The target is a glycolipid-binding domain-containing protein from Pedobacter.

Target sequence: MEQLQPETKQINLLWEGHHYKSVENCVVTIQEKGTEITAVVIGDSGEKPFRLDYTIRTNQKWETVFFDIKSQFDDQRVELSFESDGKGNWTDHGKPLEEFKGCIDIDISLTPFTNTLPIRRLGSKLKTEQEIKVIYFDILKQRVRPNLQAYIALTDFCYQYRNINNGYEALLTVDEQGLVVVYPSRFIRGTHVESNY

Starting nanobody sequence: QVQLQESGGGLVQAGGSLRVSCAASGRNLIISAFAWFRQAPGKEREFLAAMASRDYTPYGDSVRGRFTISRDYAKNSVDLQLDGLRPEDTAVYYCAAFAYDPRPDGGFSQAYWGQGTQVTVSS

A model of the two together, with the target as the first chain:
């Protein structure tokens, strides 16, 4: 359990969703031991409102070790929470999840935050294309599946993303922390405040 | 289906300039981003510039300050102005577009590539 850290960076930001009309407040807290991300997304799927709350924790290497997802859409409420050793071994309250073996990062639909996970974890390895396996959460369809993806850095601040399973491709711009600034046609970064403690 | 046609390549003396253009055509597709790449013989493809939005135009390190990307919305095209050309800029220059069909049953966003235009810079 982490008590107090002498050096903590916190980033408090907003994203606007343009594929669905949505707003996200995302708070990223970076500490010596790892990073914790908490966020809320509120939006409109075109006919019905939705709400998504998530918490993600990583270790120092940006390997995901915990997440909690709560969603509300179409009169259904879903909560899902898994733990990981950061090496692709996942458990649900201690019960092994063999389906997700080999997934290090997660990908939550409705937010661009989770694109930061492989960007920060893989770092300079992304000078060449890297294929990864993620746990993909389709929030509105309430589906969770492993998914194959590819990332390559075009510059320090521009990445090409590809979903291998369905052929989706996008070009992403990010800031110095790997947080998305522009996801063309999908998300634009709004207000952004950094604090140091 | 997006069709991309590059033009404007050719032979130029070192220190000279060229403008390469990429015209996109196709029905009912939204282009969310354009990008330019190049590839010289025996080398890996190199990223040059992208227009991810009007306000976000990243450049590759080797060309920053010499190359300028711009978009002509009326012609639905993207241009790359190549200034201060050097022999090492000799390559085939490729345009890419990331595009999707906005209709409810449209397909996923995909990258489309042109056939390329040759740029040769002599000493």
């Amino acid at each position: 359990m982490e008590q107090l850290q002498p050096e903590t960076k916190q980033i408090n930001l907003l994203w606007e969703g343009h594929h669905y009309k949505s707003v996200e407040n995302c708070v990223v807290t970076i500490q010596e031991k790892g990073t914790e991300i908490t966020a809320v997304v509120i939006g409109d799927s075109g006919e019905k409102p939705f709400r998504l709350d998530y918490t993600i924790r990583t270790n120092q290497k940006w390997e995901t070790v915990f997440f909690d997802i709560k969603s509300q859409f179409d009169d259904q409420r879903v909560e899902l929470s898994f733990e990981s050793d950061g090496k692709g071994n996942w458990t649900d309250h201690g019960k092994p999840l063999e389906e997700f073996k080999g997934c290090i990062d997660i990908d939550i639909s409705l937010t661009p935050f989770t694109n930061t996970l492989p960007i920060r974890r893989l770092g300079s390895k992304l000078k060449t294309e890297q294929e990864i396996k993620v746990i993909y959460f389709d929030i509105l369809k309430q589906r969770v599946r492993p998914n194959l993806q590819a990332y390559i850095a075009l510059t320090d601040f521009c990445y090409q993303y590809r979903n291998i399973n369905n052929g989706y491709e996008a070009l992403l711009t990010v800031d110095e922390q790997g947080l998305v600034v522009v996801y063309p046609s999908r998300f634009i970064r709004g207000t952004h405040v950094e604090s140091n403690y | 289906q997006v069709q991309l046609q590059e033009s404007g390549g050719g032979l130029v003396q070192a220190g000279g300039s060229l403008r390469v253009s990429c015209a996109a055509s196709g029905r009912n597709l939204i282009i969310s981003a354009f990008a330019w790449f190049r590839q010289a013989p025996g080398k890996e493809r190199e990223f040059l510039a992208a227009m991810a939005s009007r306000d976000y135009t990243p450049y590759g390190d080797s060309v920053r300050g010499r190359f300028t990307i711009s978009r002509d919305y009326a012609k639905n095209s993207v241009d790359l102005q190549l200034d201060g050309l050097r022999p090492e800029d000799t390559a085939v220059y490729y345009c890419a577009a990331f595009a999707y069909d906005p209709r409810p049953d449209g397909g996923f966003s995909q990258a489309y590539w042109g056939q390329g235009t040759q740029v040769t810079v002599s000493s």

Every structure and every effect on binding described here comes from computation, not from experiment.

The first mutant is p.Arg54Glu, and the predicted verdict is a loss against the starting design. The binder's Arg54, in CDR2, has no lasting contact with the target, and with the charge reversed the nanobody cannot be placed reliably. The contacts do not explain why.

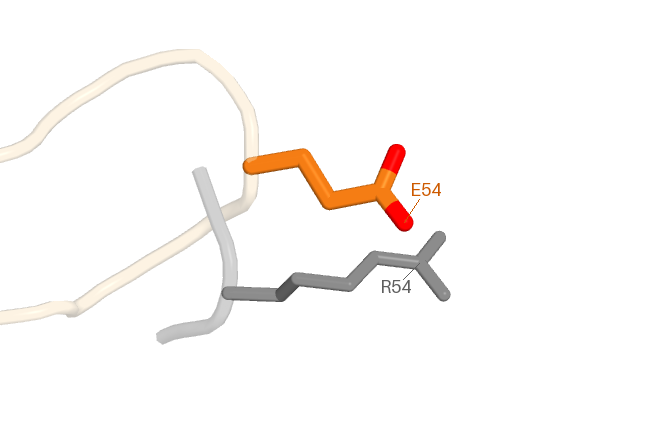
The p.Arg54Glu site, old side chain gray and new one orange, with no target residue (blue in other close-ups) near enough to draw. The close-ups each come from a single predicted structure, whose polar contacts are dashed; the discussion ignores those that don't recur across predictions.

Next is p.Phe98Tyr, predicted to bind far more tightly than the starting design. In CDR3, Phe98 rests against the target's Gln160, Glu169, Ala170 and Leu171. Tyrosine keeps this packing and adds a hydrogen bond to Gln160, suggesting that the site suits an aromatic ring with a polar tip. This mutant becomes the current lead.

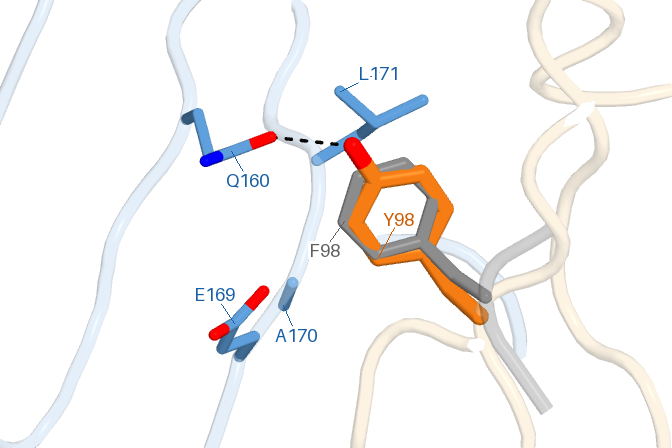
The p.Phe98Tyr substitution with target Gln160, Glu169, Ala170 and Leu171.

The p.Gln110Arg mutant is computed to be strongly beneficial. In CDR3, Gln110 only grazes the target's Glu169, and the longer arginine also brushes Asn166 and Gly167. Positive charge may suit the nearby glutamate, although no salt bridge appears. The gain could instead be indirect, since binder Tyr100 now hydrogen-bonds to target His19, and the backbone of binder Ala111 to target Glu169. Arg110 joins the current lead.

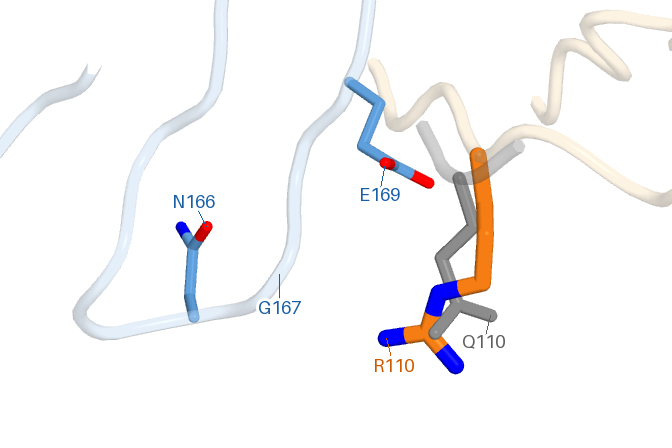
The p.Gln110Arg substitution with target Asn166, Gly167 and Glu169.

Modeled next is p.Ser32Asp + p.Tyr56Phe + p.Tyr98Phe, which appears to impair binding. In CDR1, Asp32 trades packing against target Pro184 for a hydrogen bond to Ser185. In CDR2, where Tyr56 only skims target Thr173, Phe56 lies against Leu171, Leu172, Thr173, Val182 and Pro184. However, binder Phe98 cannot bond to target Gln160, and binder Ala111 loses its backbone bond. Undoing the earlier tyrosine gain plausibly outweighs the added packing, though this mutant cannot separate the effects. None of the three is kept.

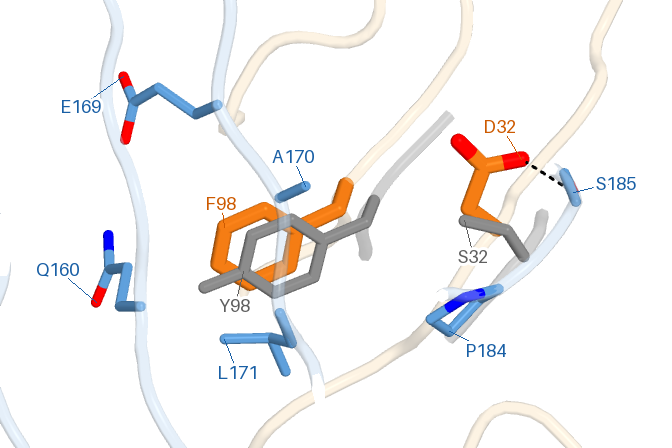
The p.Tyr98Phe and p.Ser32Asp substitutions with target Gln160, Glu169, Ala170, Leu171, Pro184 and Ser185.

As a result of p.Asp105Ser, predicted affinity falls sharply. Asp105 in CDR3 forms a salt bridge with the target's Lys141, whereas the uncharged serine finds no stable partner. Binder Tyr100 also loses target His19, and binder Phe108 loses target Gly167, so the charge pair may help position the whole loop.

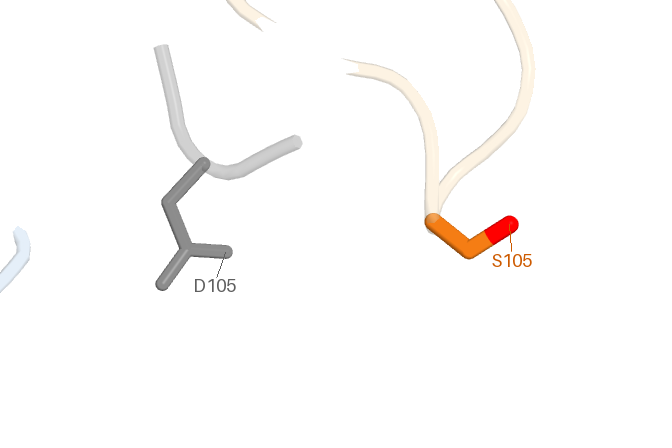
The p.Asp105Ser site, with the old binder overlaid on the new pose and no target residue close enough to draw.

The p.Phe108Glu substitution is predicted to disfavor complex formation. This CDR3 ring lies along the target's Asn166, Gly167 and Tyr168, and glutamate keeps all but Gly167. Binder Arg110 gains a hydrogen bond to the backbone of target Asn166, but binder Tyr100 loses its bond to target His19. An acidic group may be poorly suited to this patch, and the current lead stands.

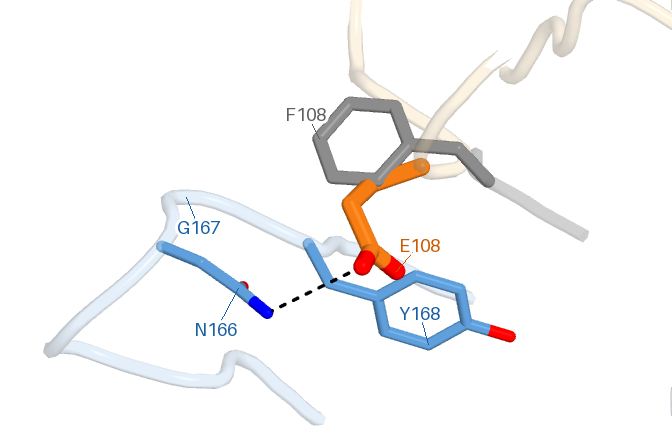
The p.Phe108Glu substitution with target Asn166, Gly167 and Tyr168.

For p.Tyr98Leu, the computed verdict is a large loss. Leucine is hydrophobic, but it lacks both the flat ring that covers target Glu169, Ala170 and Leu171 and the hydroxyl that reaches Gln160. No trustworthy binding pose emerges, which suggests that hydrophobicity alone is insufficient here.

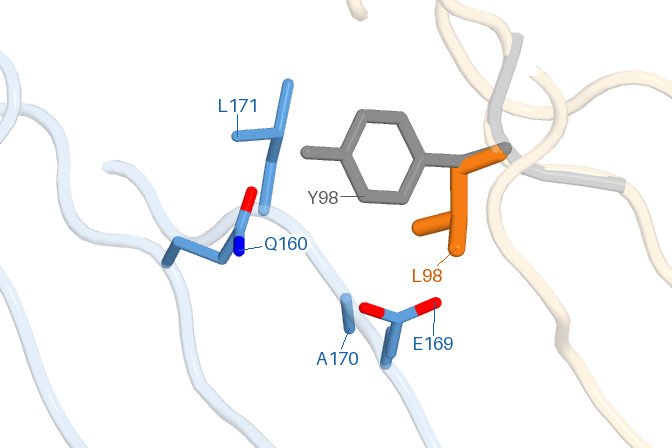
The p.Tyr98Leu mutant overlaid on the earlier design's pose, with target Gln160, Glu169, Ala170 and Leu171.

Now consider p.Ala50Ser, expected to bind far more loosely than the current lead. Ala50 in CDR2 lightly touches the target's Leu171, and with serine the binding pose becomes uncertain. A hydroxyl may be costly to bury beside a leucine, but so faint a contact hardly explains so large an effect.

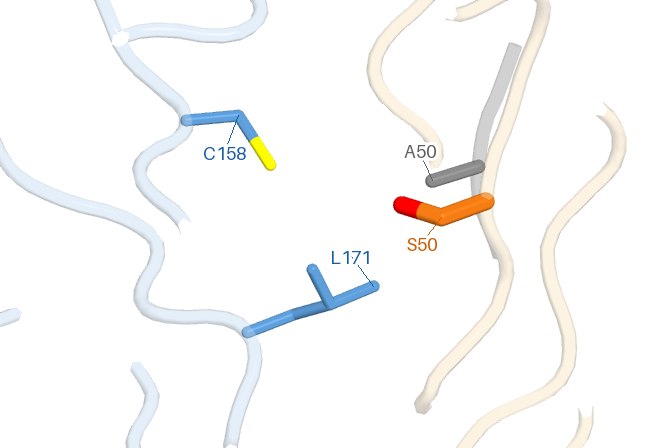
The p.Ala50Ser substitution with target Cys158 and Leu171.

The p.Tyr98Val mutant is predicted to be strongly detrimental. Tyrosine's packing and its bond to target Gln160 give way to a complex with no dependable geometry. Valine is short and branches near the backbone, so it probably cannot span the surface that the ring covers.

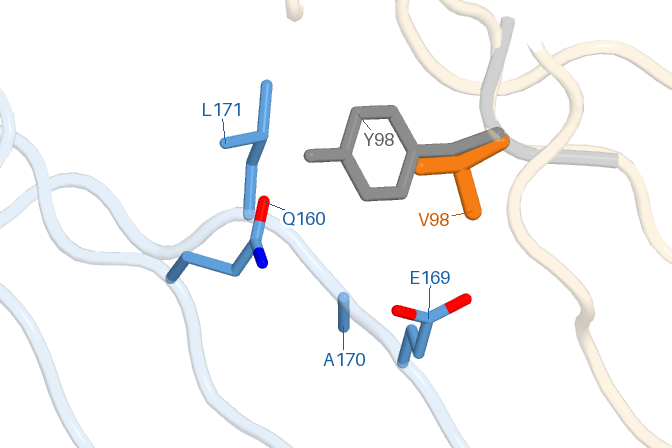
The p.Tyr98Val mutant overlaid on the earlier design's pose, with target Gln160, Glu169, Ala170 and Leu171.

What is modeled here is p.Ala52Gln + p.Tyr100Thr + p.Ser109Trp, and it appears to impair binding severely. In CDR2, Gln52 replaces alanine's faint contacts with hydrogen bonds to target Thr173 and the Leu171 backbone, plus packing against Pro184. In CDR3, Thr100 gives up tyrosine's contacts with target His19, Ser185 and Arg186. Binder Trp109 keeps the backbone pairing with target Glu169 and reaches Ser185, but loses serine's side-chain bond to the Glu169 backbone. Binder Ala111 loses its bond too. The CDR3 losses probably dominate, though no single substitution can be blamed.

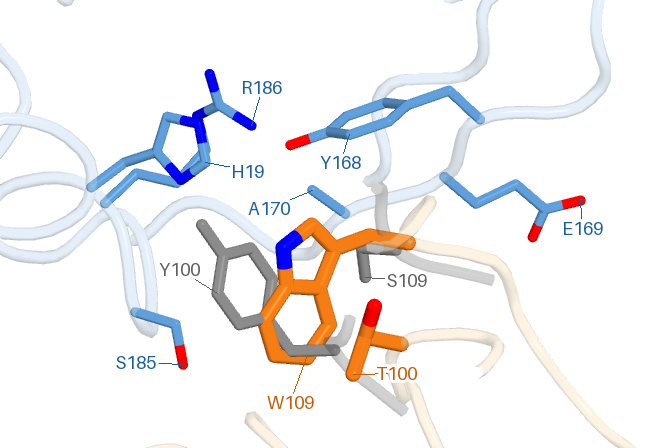
The p.Ser109Trp and p.Tyr100Thr substitutions with target His19, Tyr168, Glu169, Ala170, Ser185 and Arg186.

With p.Gly106Leu, computed affinity drops steeply. The backbone of Gly106 in CDR3 hydrogen-bonds to the target's Tyr20 and Arg186. Leucine holds no persistent contact, and the binder's Tyr100 and Phe108 lose contacts as well. Glycine may permit a turn or a close approach that a bulky residue cannot.

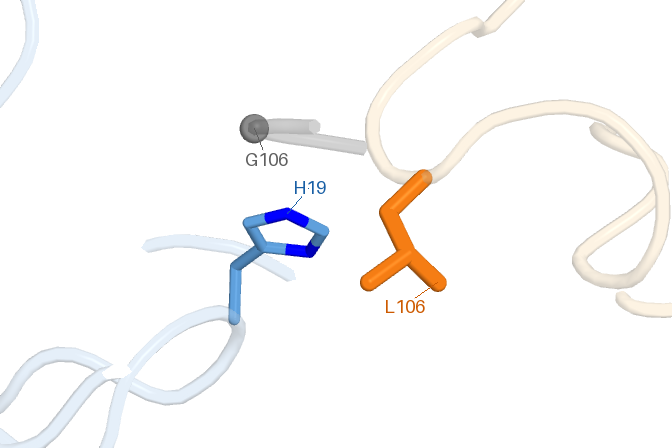
The p.Gly106Leu substitution with target His19, the old binder overlaid on the new pose.

The p.Tyr98Ser substitution is expected to strongly disfavor complex formation. Serine has a hydroxyl, but probably holds it too near the backbone to reach target Gln160, and it offers little surface for packing. The pose is unresolved, as with leucine and valine, so the aromatic ring seems central at this position.

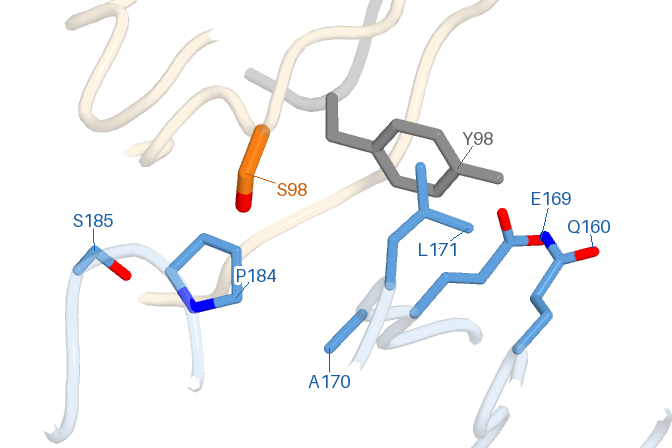
The p.Tyr98Ser substitution with target Gln160, Glu169, Ala170, Leu171, Pro184 and Ser185.

For p.Ser32Asp + p.Arg54Glu + p.Pro58Ala, the predicted verdict is a gain. Binder Asp32 stays against target Pro184 and adds a hydrogen bond to Ser185, a natural partner for a carboxylate. In CDR2, Glu54 has no lasting contact, and Ala58 meets target Cys158 as proline does. The new bond is a plausible cause, but it is not tested in isolation. All three enter the current lead, even though p.Arg54Glu alone fares worse in the starting design.

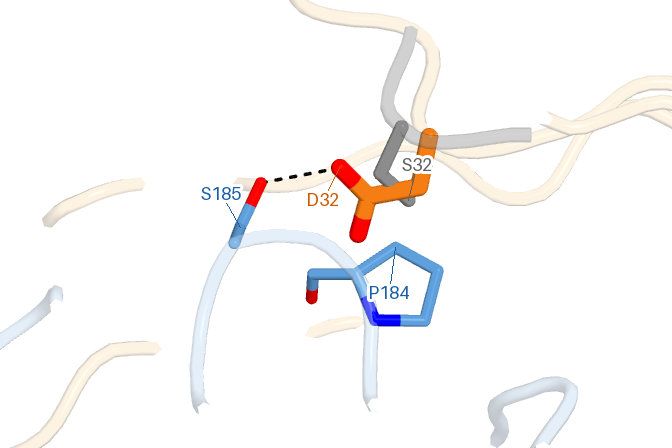
The p.Ser32Asp substitution with target Pro184 and Ser185.

Next comes p.Leu29Phe, predicted to bind far more weakly than the current lead. Neither residue at this CDR1 position steadily engages the target. Yet binder Tyr100 and Arg103 lose their hydrogen bonds to target His19, and the framework's Phe37 leaves target Leu154. The larger ring may disturb how the nanobody's own loops pack.

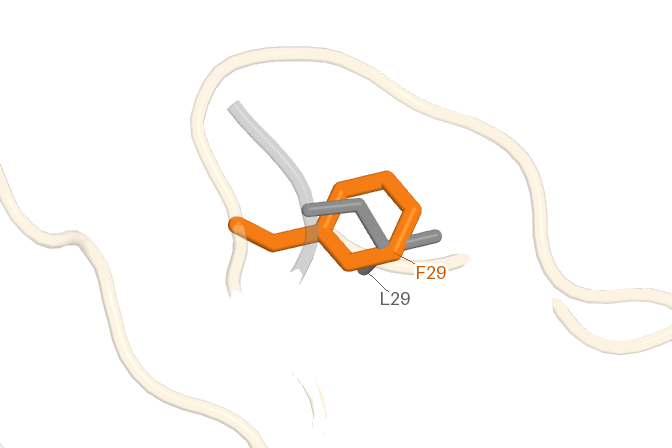
The p.Leu29Phe site, with no target residue close enough to draw.

The p.Ala52Asn mutant is computed to be beneficial. Binder Ala52 merely brushes target Pro184, whereas asparagine's amide hydrogen-bonds to Thr173. Binder Glu54 now settles against target Val182 and Ile188, although binder Phe37 loses target Leu154. Glutamine also reaches Thr173 in the earlier triple mutant, where its companions may mask any benefit. Asn52 joins the current lead.

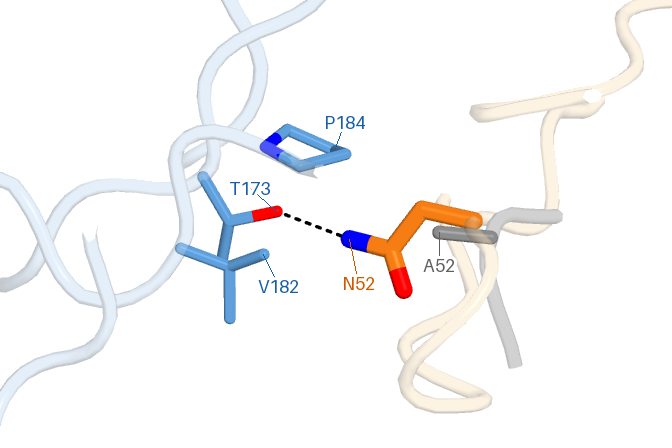
The p.Ala52Asn substitution with target Thr173, Val182 and Pro184.

Modeled in this case is p.Phe108Ser, and it appears to leave binding about the same. The ring's packing along target Asn166, Gly167 and Tyr168 shrinks to glancing contact with Tyr168 and Arg186. The ring thus seems dispensable, and glutamate's earlier penalty may owe more to charge than to lost packing. The current lead keeps Phe108.

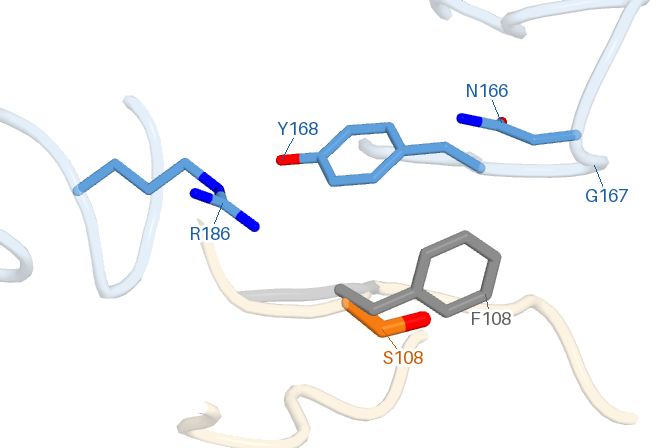
The p.Phe108Ser substitution with target Asn166, Gly167, Tyr168 and Arg186.

As a result of p.Ser109Leu, predicted affinity decreases greatly. Binder Ser109 sits against target Tyr168 and bonds to the Glu169 backbone through both its own backbone and its hydroxyl. Leucine yields no convincing pose. Like tryptophan earlier, it removes the hydroxyl and adds bulk where the chains run close together, either of which could hurt.

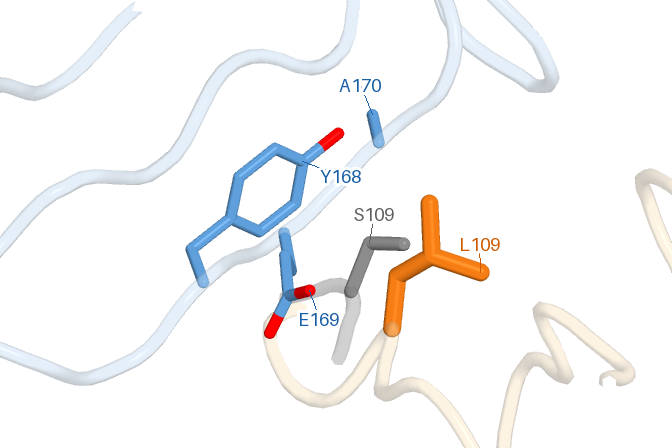
The p.Ser109Leu substitution with target Tyr168, Glu169 and Ala170.

The combination p.Tyr59Phe + p.Pro102Val + p.Phe108Asn is predicted to disfavor complex formation. Position 59 in CDR2 grazes target Thr155 with either ring. In CDR3, Val102 loses proline's light touch on target His19, and Asn108 only skims target Asn166 and Tyr168. Hydrogen bonds also vanish from binder Tyr100 and Arg103 to target His19, and from binder Gly106 to target Arg186. Losing proline's rigidity may unsettle the loop, but that substitution is not tested alone.

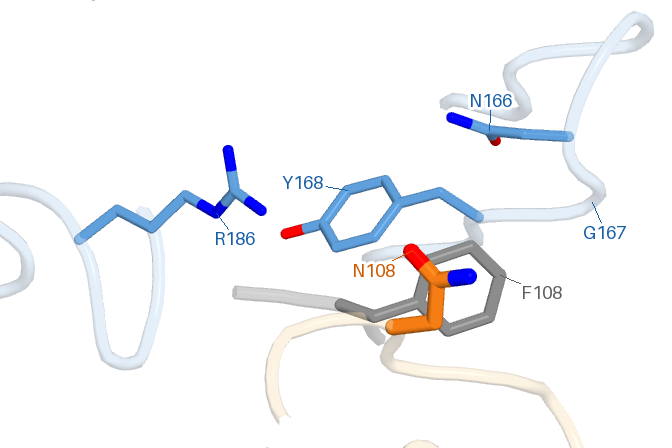
The p.Phe108Asn substitution with target Asn166, Gly167, Tyr168 and Arg186.

The best design overall carries p.Ser32Asp + p.Ala52Asn + p.Arg54Glu + p.Pro58Ala + p.Phe98Tyr + p.Gln110Arg. It is predicted to bind far better than the starting design, and its interface is modeled with confidence.

Final sequence: QVQLQESGGGLVQAGGSLRVSCAASGRNLIIDAFAWFRQAPGKEREFLAAMNSEDYTAYGDSVRGRFTISRDYAKNSVDLQLDGLRPEDTAVYYCAAYAYDPRPDGGFSRAYWGQGTQVTVSS

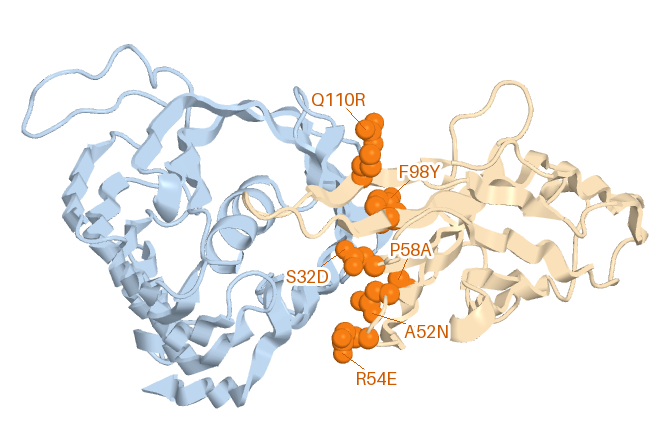
The whole final complex, target pale blue and binder pale orange, with side chains that differ from the start as orange spheres.

Against this target, the predictions favor a binder anchored by CDR3. Position 98 wants tyrosine, with its ring over target Glu169 to Leu171 and its hydroxyl at Gln160. Small, polar Ser109 pairs with the target's Glu169 backbone, and arginine is preferred to glutamine at binder position 110. Binder Tyr100 and Gly106 reach target His19 and Arg186, respectively. Binder Asp105 is also worth keeping, although its salt bridge is not among the final contacts.

Around that core, the models favor short hydrogen-bonding side chains: binder Asn52 for target Thr173 and, less certainly, binder Asp32 for target Ser185. On the binder, position 108 accepts phenylalanine or serine but fares worse with glutamate. The predictions argue against nonaromatic residues at 98, bulk at 106 or 109, serine at 50 and phenylalanine at 29, and more generally against changes that pull CDR3 away from the target's His19.